Tuning a minibinder against a four-helix bundle protein

The target, a four-helix bundle protein from Chloroflexota: MKSLLQSIGAANLLVSRLERLSADSYWAHQASGVRGSLLRLIERYERTSQLSDQELRSLENALQMGYRLLSYAAKEISSSH

The starting design, an 80-residue minibinder: HGDEDLEELSEEFEEAIEEFDEALDQVFDNPDGLQDPDAAERFDEMIDRFLDALERFLRAHRKKRERDRLEELERRRRLQ

Predicted structure:
Amino acid sequence: MKSLLQSIGAANLLVSRLERLSADSYWAHQASGVRGSLLRLIERYERTSQLSDQELRSLENALQMGYRLLSYAAKEISSSH
Amino acid sequence: HGDEDLEELSEEFEEAIEEFDEALDQVFDNPDGLQDPDAAERFDEMIDRFLDALERFLRAHRKKRERDRLEELERRRRLQ
């Protein structure tokens, strides 16, 4: 329960950060997809306070992909000066 | 240790999220800031630490759920 709540908190933060990516970024299309998946899982959790095992795996994968996308986007910004 | 380590990994992950979030804001606000090679190296090291912390936290959580599921199945078999 504690780790699920913390994972949902990380997902909320990730959603807000993915929204800050420029539409012109190479990663923007993937970020939009990850953000949509995260929002659906967050809504499920907020409604029921639970996620199934399959939904937990989806959340874990989406968190890992989303934060990787943010790191790549940050490096892209720096490299393209 | 799996379950006990979750709390420690959770705290490390929260700290890493805050560090990553602050660094990301700085990059979005000042994109030229990482043109300095030393700043770029520190950013890469922070990103690597963050992704490692995230992966360790998620892996430990998955392992705990898998162990709980297996223990439930074993308990049900012993009741037969």

The site is a helical face of the target. It combines small or nonpolar residues, including Ala10, Leu13, Leu70 and Ala74, with the aromatic Tyr67 and charged side chains such as Arg17, Arg20, Glu60 and Lys75. The binder lays helices 1 and 3 along this face, while helix 2 sits near the target's C-terminal end.

Every structure and outcome here is computed, and none has been measured. Each step makes one or two substitutions in the incumbent, the best design so far, and is compared with it.

What does R69M do, far along the binder's helix 3?

Result: The variant ranks about the same, and the starting design remains the incumbent. Arg69 only grazes the target's Asp53, and Met69 does likewise. The positive charge seems to contribute little from this far out.

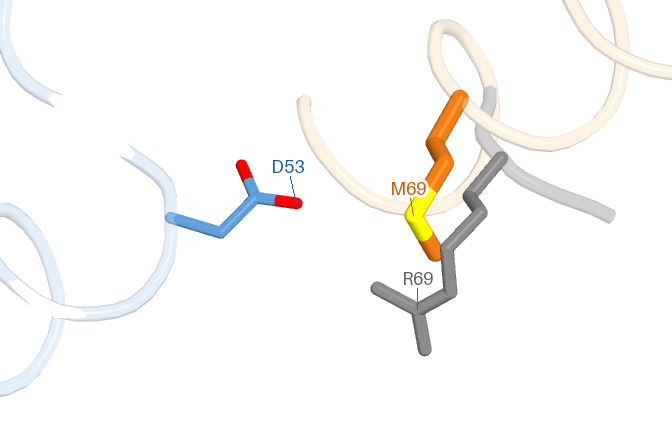
R69M beside the target's Asp53, with the old side chain in gray, the new one in orange and target residues in blue. Each close-up shows one of several predicted models, with close polar atoms joined by dashes; the discussion ignores those that don't recur across predictions.

How does F50S, an aromatic ring traded for a small polar group in helix 3, compare?

Result: The ranking is essentially unchanged, so the substitution is not kept. Phe50 rests against the target's Tyr67, a contact that serine is probably too short to reproduce. The variant cannot be placed reliably on the target, however, so the tie is weak evidence that the ring is dispensable.

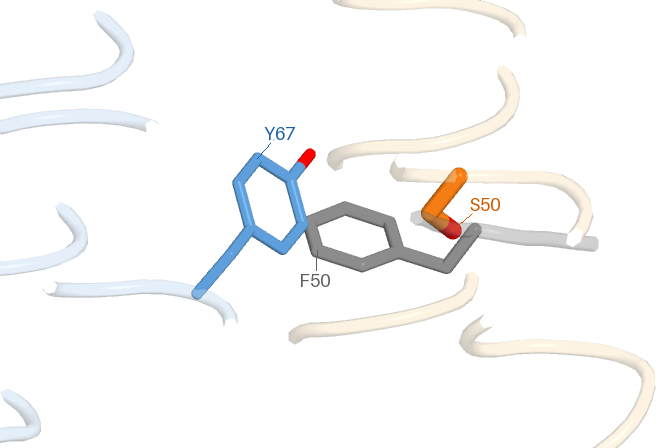
F50S with the target's Tyr67.

What follows from R62E, a charge reversal in helix 3?

Result: It is predicted to destabilize the complex and is dropped. Arg62 forms a salt bridge with the target's Glu60. The variant's pose is uncertain, but a likely explanation is that glutamate removes a long, hydrogen-bond-donating side chain and puts one negative charge near another.

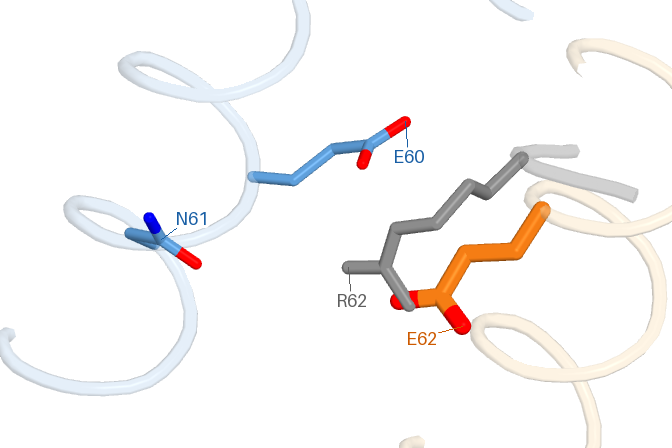
R62E laid onto the earlier design's pose, with the target's Glu60 and Asn61.

How does helix 1 respond to I17Y?

Result: This variant ranks worse, and Ile17 stays. The isoleucine fits against the target's Ala10 and Leu13, a nonpolar patch where the helices come close. Tyrosine may be too bulky there, or its hydroxyl may lack a partner, though no dependable pose is available to tell.

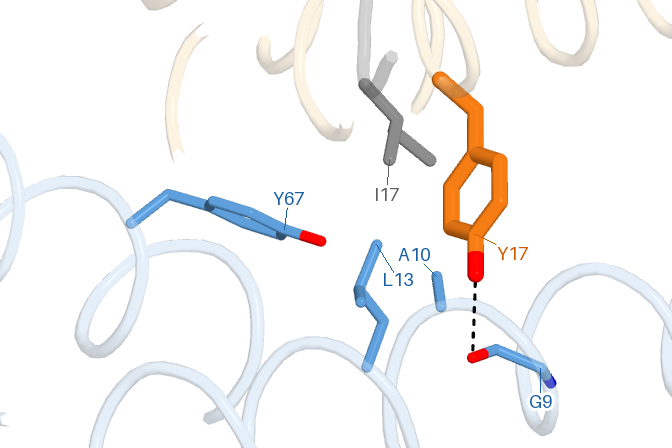
I17Y among the target's Gly9, Ala10, Leu13 and Tyr67.

What about P31I, in the binder's helix 2?

Result: Predicted binding diminishes, and the incumbent stands. Pro31 only brushes the target's Ile77 and Ser78, and the variant's placement is unclear, so contacts explain little. Proline restricts the backbone, and its value may lie in shaping this part of the binder.

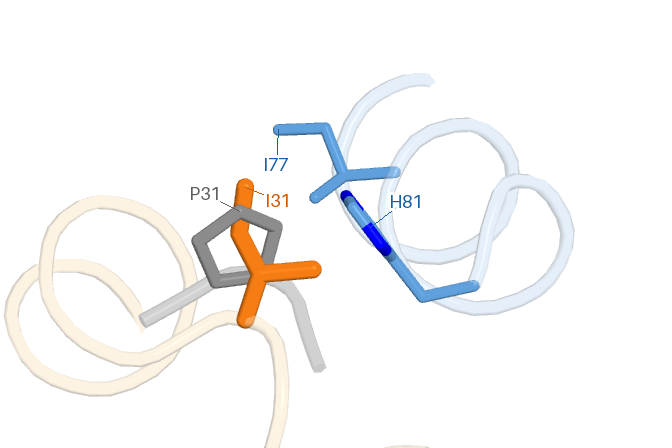
P31I near the target's Ile77 and His81.

What happens with V27I/H61L, one substitution in helix 1 and one in helix 3?

Result: The pair ranks far better and becomes the incumbent. Val27 touches the target's Ala74 and Ile77, whereas Ile27 touches only Ala74. Replacing His61 gives up a hydrogen bond to the target's Ser3, but Leu61 still lies against that serine and also reaches Leu56.

Leucine against leucine buries nonpolar surface, which could outweigh the lost bond. Neither substitution is tested alone, though, and other contacts shift too, so the credit belongs to the pair.

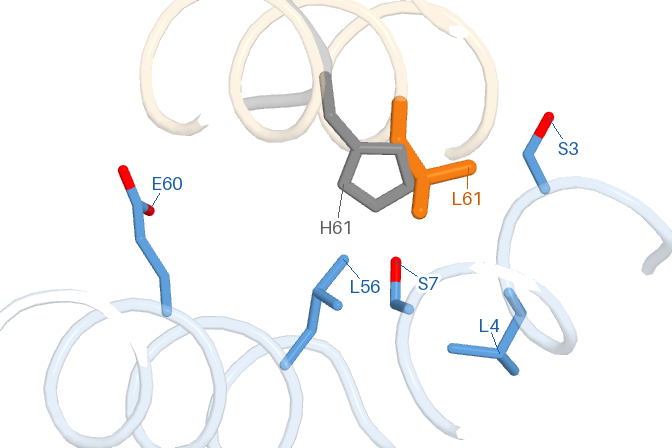
H61L with the target's Ser3, Leu4, Ser7, Leu56 and Glu60.

How does P31V fare in this new background?

Result: It ranks worse and is set aside. By now Pro31 leans on the target's Ile77 and makes a backbone hydrogen bond with Ser78. Val31 preserves both, so these contacts do not explain the decline. Isoleucine and valine both branch next to the backbone and lack proline's ring, which suggests that local backbone shape matters here.

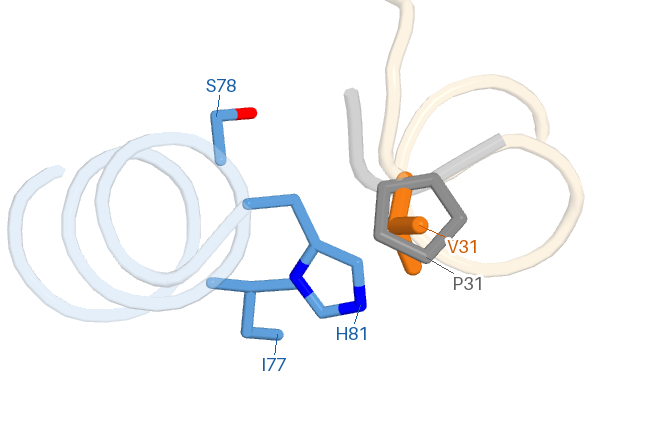
P31V with the target's Ile77, Ser78 and His81.

What is the effect of L34A, a shorter side chain in helix 2?

Result: The substitution is predicted to destabilize the complex, so Leu34 is retained. The leucine sits against the target's Ser78, which alanine scarcely reaches. The binder's Pro31 also loses touch with Ile77, and its Phe43 with Lys75. Leucine's bulk probably helps seat this whole end of the binder.

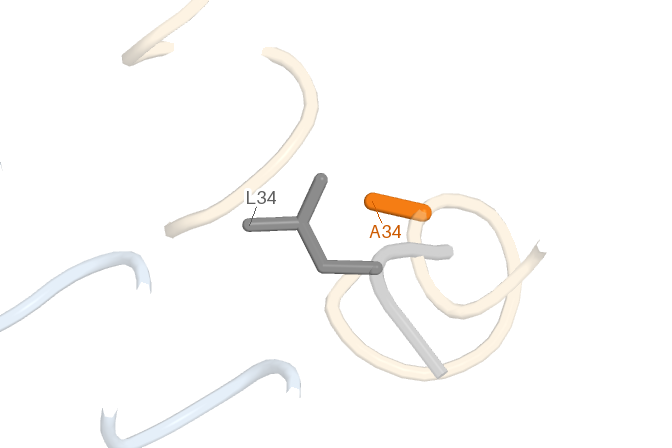
L34A, with the old binder laid onto the new pose and no target residue close enough to draw.

Where does L54E, in the middle of helix 3, leave the design?

Result: It ranks far worse, and the incumbent is unchanged. Leu54 nestles against the target's Leu63 and Gln64. The variant has no trustworthy pose, but glutamate would bring a charge into a partly nonpolar spot near the target's acidic Glu60. Shedding the water around that charge is probably costly.

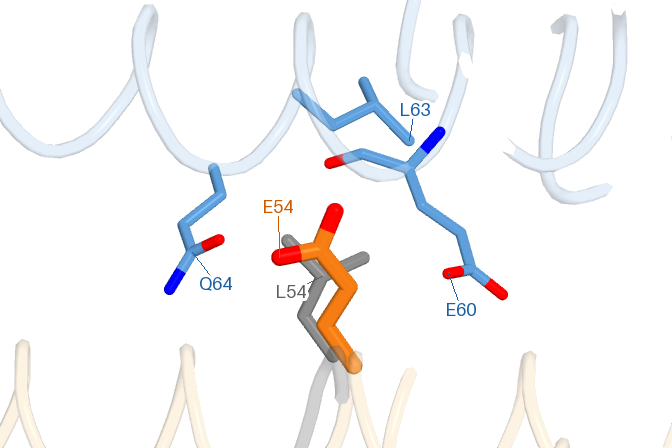
L54E with the target's Glu60, Leu63 and Gln64.

What does A40K bring to the early part of helix 3?

Result: It is predicted to boost binding, and the variant takes over as incumbent. Ala40 makes no consistent contact with the target. Lys40 reaches the target's Ser78 and Ser79, lying against both and hydrogen bonding to them. A long, flexible donor plausibly suits this polar edge, and the design improves even though the binder's Asp44 loses its salt bridge to Lys75.

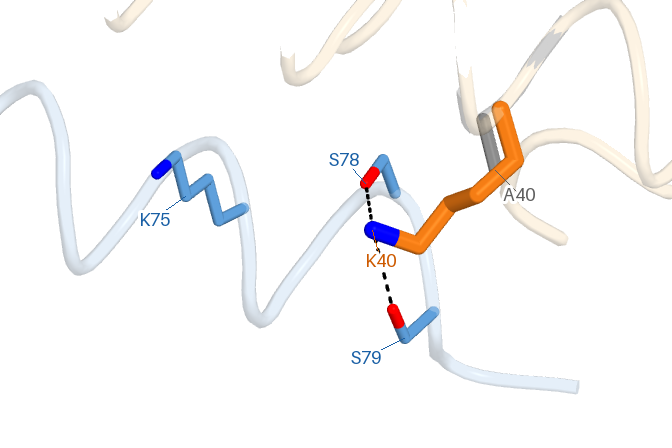
A40K with the target's Lys75, Ser78 and Ser79, the old binder laid onto the new pose.

How does Q35N/F43K, spanning helices 2 and 3, turn out?

Result: The combination ranks worse and is not carried forward. Neither Gln35 nor Asn35 holds a contact with the target. Phe43 covers the target's Ala74 and Ser78, while Lys43 finds no lasting partner, and the binder's Leu34 and Lys40 lose hydrogen bonds to Ser78. Losing the ring is the likelier cause, although this step cannot separate the two substitutions.

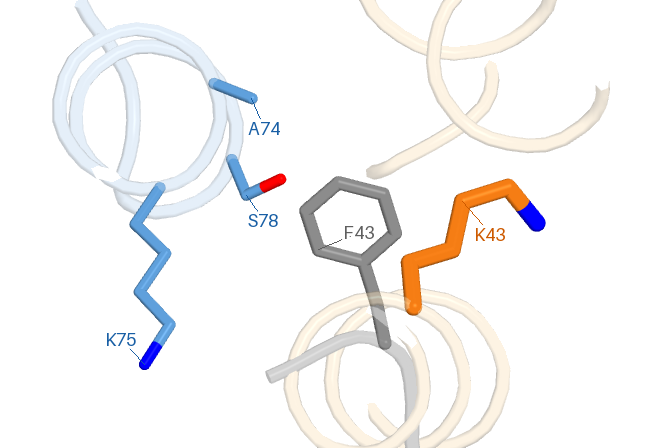
F43K with the target's Ala74, Lys75 and Ser78.

And D21E/F57R, in helices 1 and 3?

Result: Predicted binding falls sharply, and the incumbent holds. Asp21 touches the target's Leu13 and forms a salt bridge with Arg17, while Phe57 lies against Gln6. Glutamate keeps the charge but changes its reach, and arginine replaces a nonpolar ring with a charged group. Either could be responsible, and the variant's pose is too uncertain to say which.

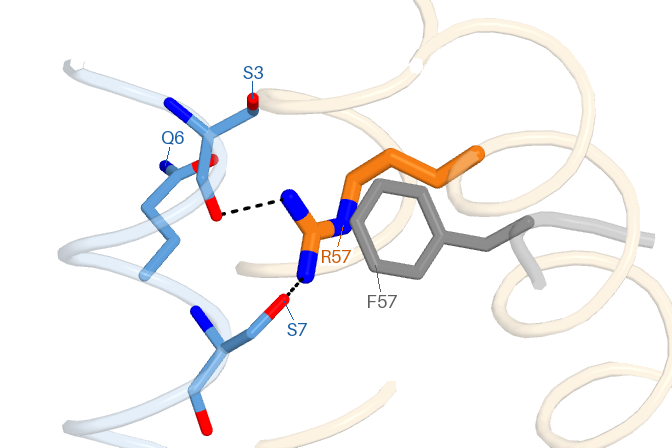
F57R with the target's Ser3, Gln6 and Ser7.

What changes with L58V, in helix 3?

Result: The variant ranks about level with the incumbent, so Leu58 stays. Leucine touches the target's Glu60 and Gln64, and the shorter valine keeps only Gln64. The binder's Leu54 and Glu55 pick up contacts with that same glutamine, which may make up the difference.

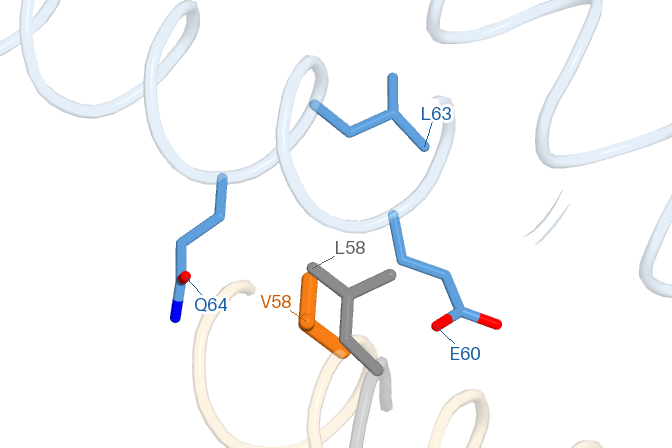
L58V with the target's Glu60, Leu63 and Gln64.

What comes of L54G, which removes a helix 3 side chain altogether?

Result: It is predicted to stabilize the complex and gives a new incumbent. Leu54, which by this point rests on the target's Tyr67, gives way to a glycine whose backbone hydrogen bonds to that tyrosine. The binder also shifts on the target: its Leu6 meets Ser3 and its Phe13 meets Leu14, while its Ser10 loses hydrogen bonds to Gln6.

Glycine usually weakens a helix, but here it may make room for Tyr67 and allow a closer fit. That reading agrees with the L54E step, since glutamate frees little space and adds a charge.

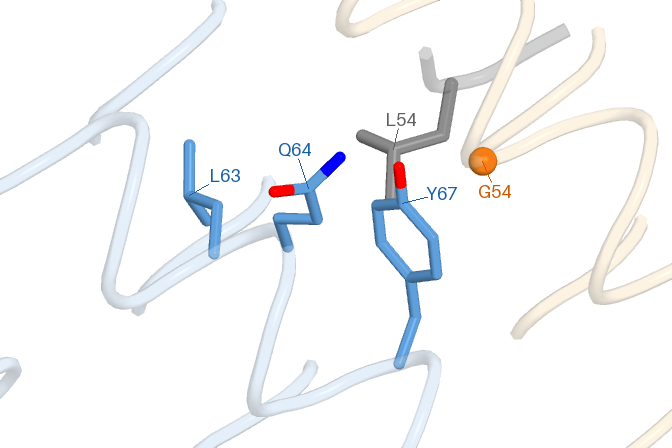
L54G with the target's Leu63, Gln64 and Tyr67.

How does the design take to R62L, a nonpolar replacement in helix 3?

Result: It ranks far worse and is discarded. In the incumbent, Arg62 hydrogen bonds to the target's Asn61 and Gln64. Leu62 instead lies against Asp53, Leu56 and Arg57, and the binder moves, giving up its recently gained contacts with Ser3 and Leu14. Neither leucine nor glutamate can donate side-chain hydrogen bonds as arginine does, which may explain why both rank lower.

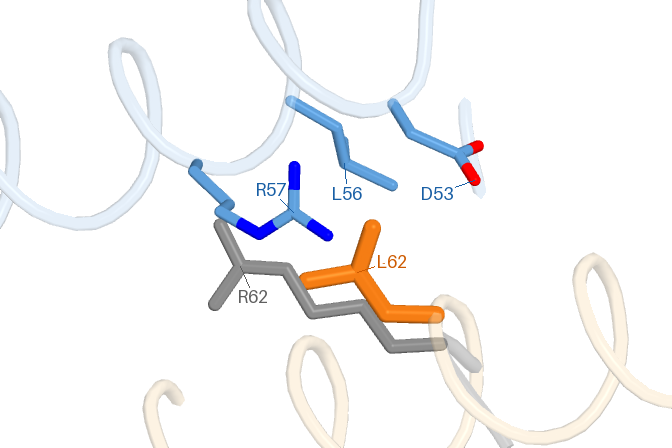
R62L with the target's Asp53, Leu56 and Arg57, the old binder laid onto the new pose.

What does I47V, one carbon fewer in helix 3, do?

Result: The ranking hardly moves, and the incumbent remains. Ile47 and Val47 both contact the target's Ser71, Ala74 and Lys75, so either branched side chain appears to cover this patch. The binder's Lys40 gains hydrogen bonds to the backbone of Ser78 and His81, without a clear net benefit.

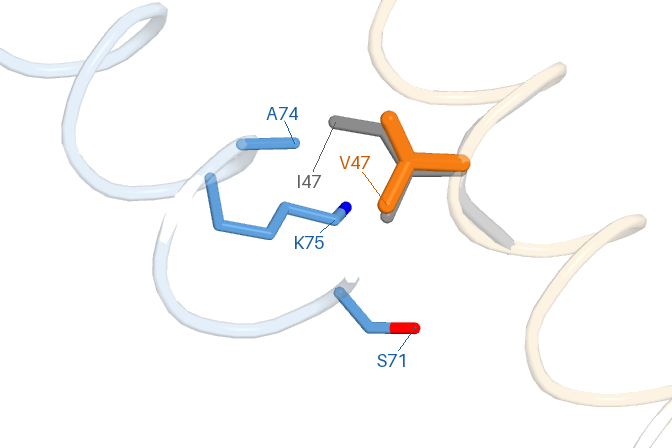
I47V with the target's Ser71, Ala74 and Lys75.

The best design overall carries V27I/A40K/L54G/H61L. It ranks far better than the starting design, and its interface is predicted with confidence.

Its sequence: HGDEDLEELSEEFEEAIEEFDEALDQIFDNPDGLQDPDAKERFDEMIDRFLDAGERFLRALRKKRERDRLEELERRRRLQ

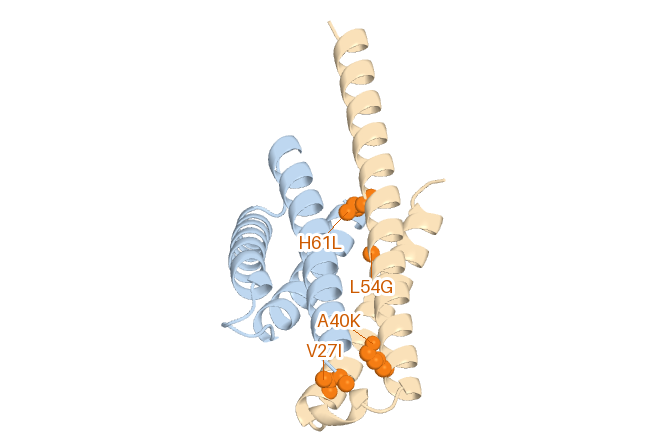
The whole final complex, with the target in pale blue, the binder in pale orange and the side chains that differ from the start as orange spheres.

For this target, the predictions favor a nonpolar middle with well-placed polar groups around it. The binder's Phe13 and Ile17 cover the patch formed by the target's Ala10, Leu13 and Leu14. Its Phe20, Phe43, Ile47, Phe50 and Leu51 cover the stretch from Tyr67 to Ser78. Glycine is favored at binder position 54, against the target's Tyr67, and valine is tolerated at 47 and 58. Leu61, introduced together with Ile27, ends up against the target's Ser3 and Glu60.

Around that middle, the modelled interface pairs opposite charges. The binder's Asp21 and Asp25 meet the target's Arg17 and Arg20 patch, and its Glu7, Asp48, Glu55 and Arg65 meet Lys2, Lys75, Arg68 and Glu60, respectively. Binder position 62 does best with arginine, which hydrogen bonds to the target's Asn61 and Gln64. Lys40 is favored when introduced, although neither it nor Ile27 holds a steady contact in the final pose.

The predictions argue against tyrosine at binder position 17, glutamate at 54, and glutamate or leucine at 62. They also disfavor replacing Pro31 with a branched residue or trimming Leu34 to alanine. Positive charges in place of Phe43 or Phe57 look risky as well, though each is tested only alongside another substitution.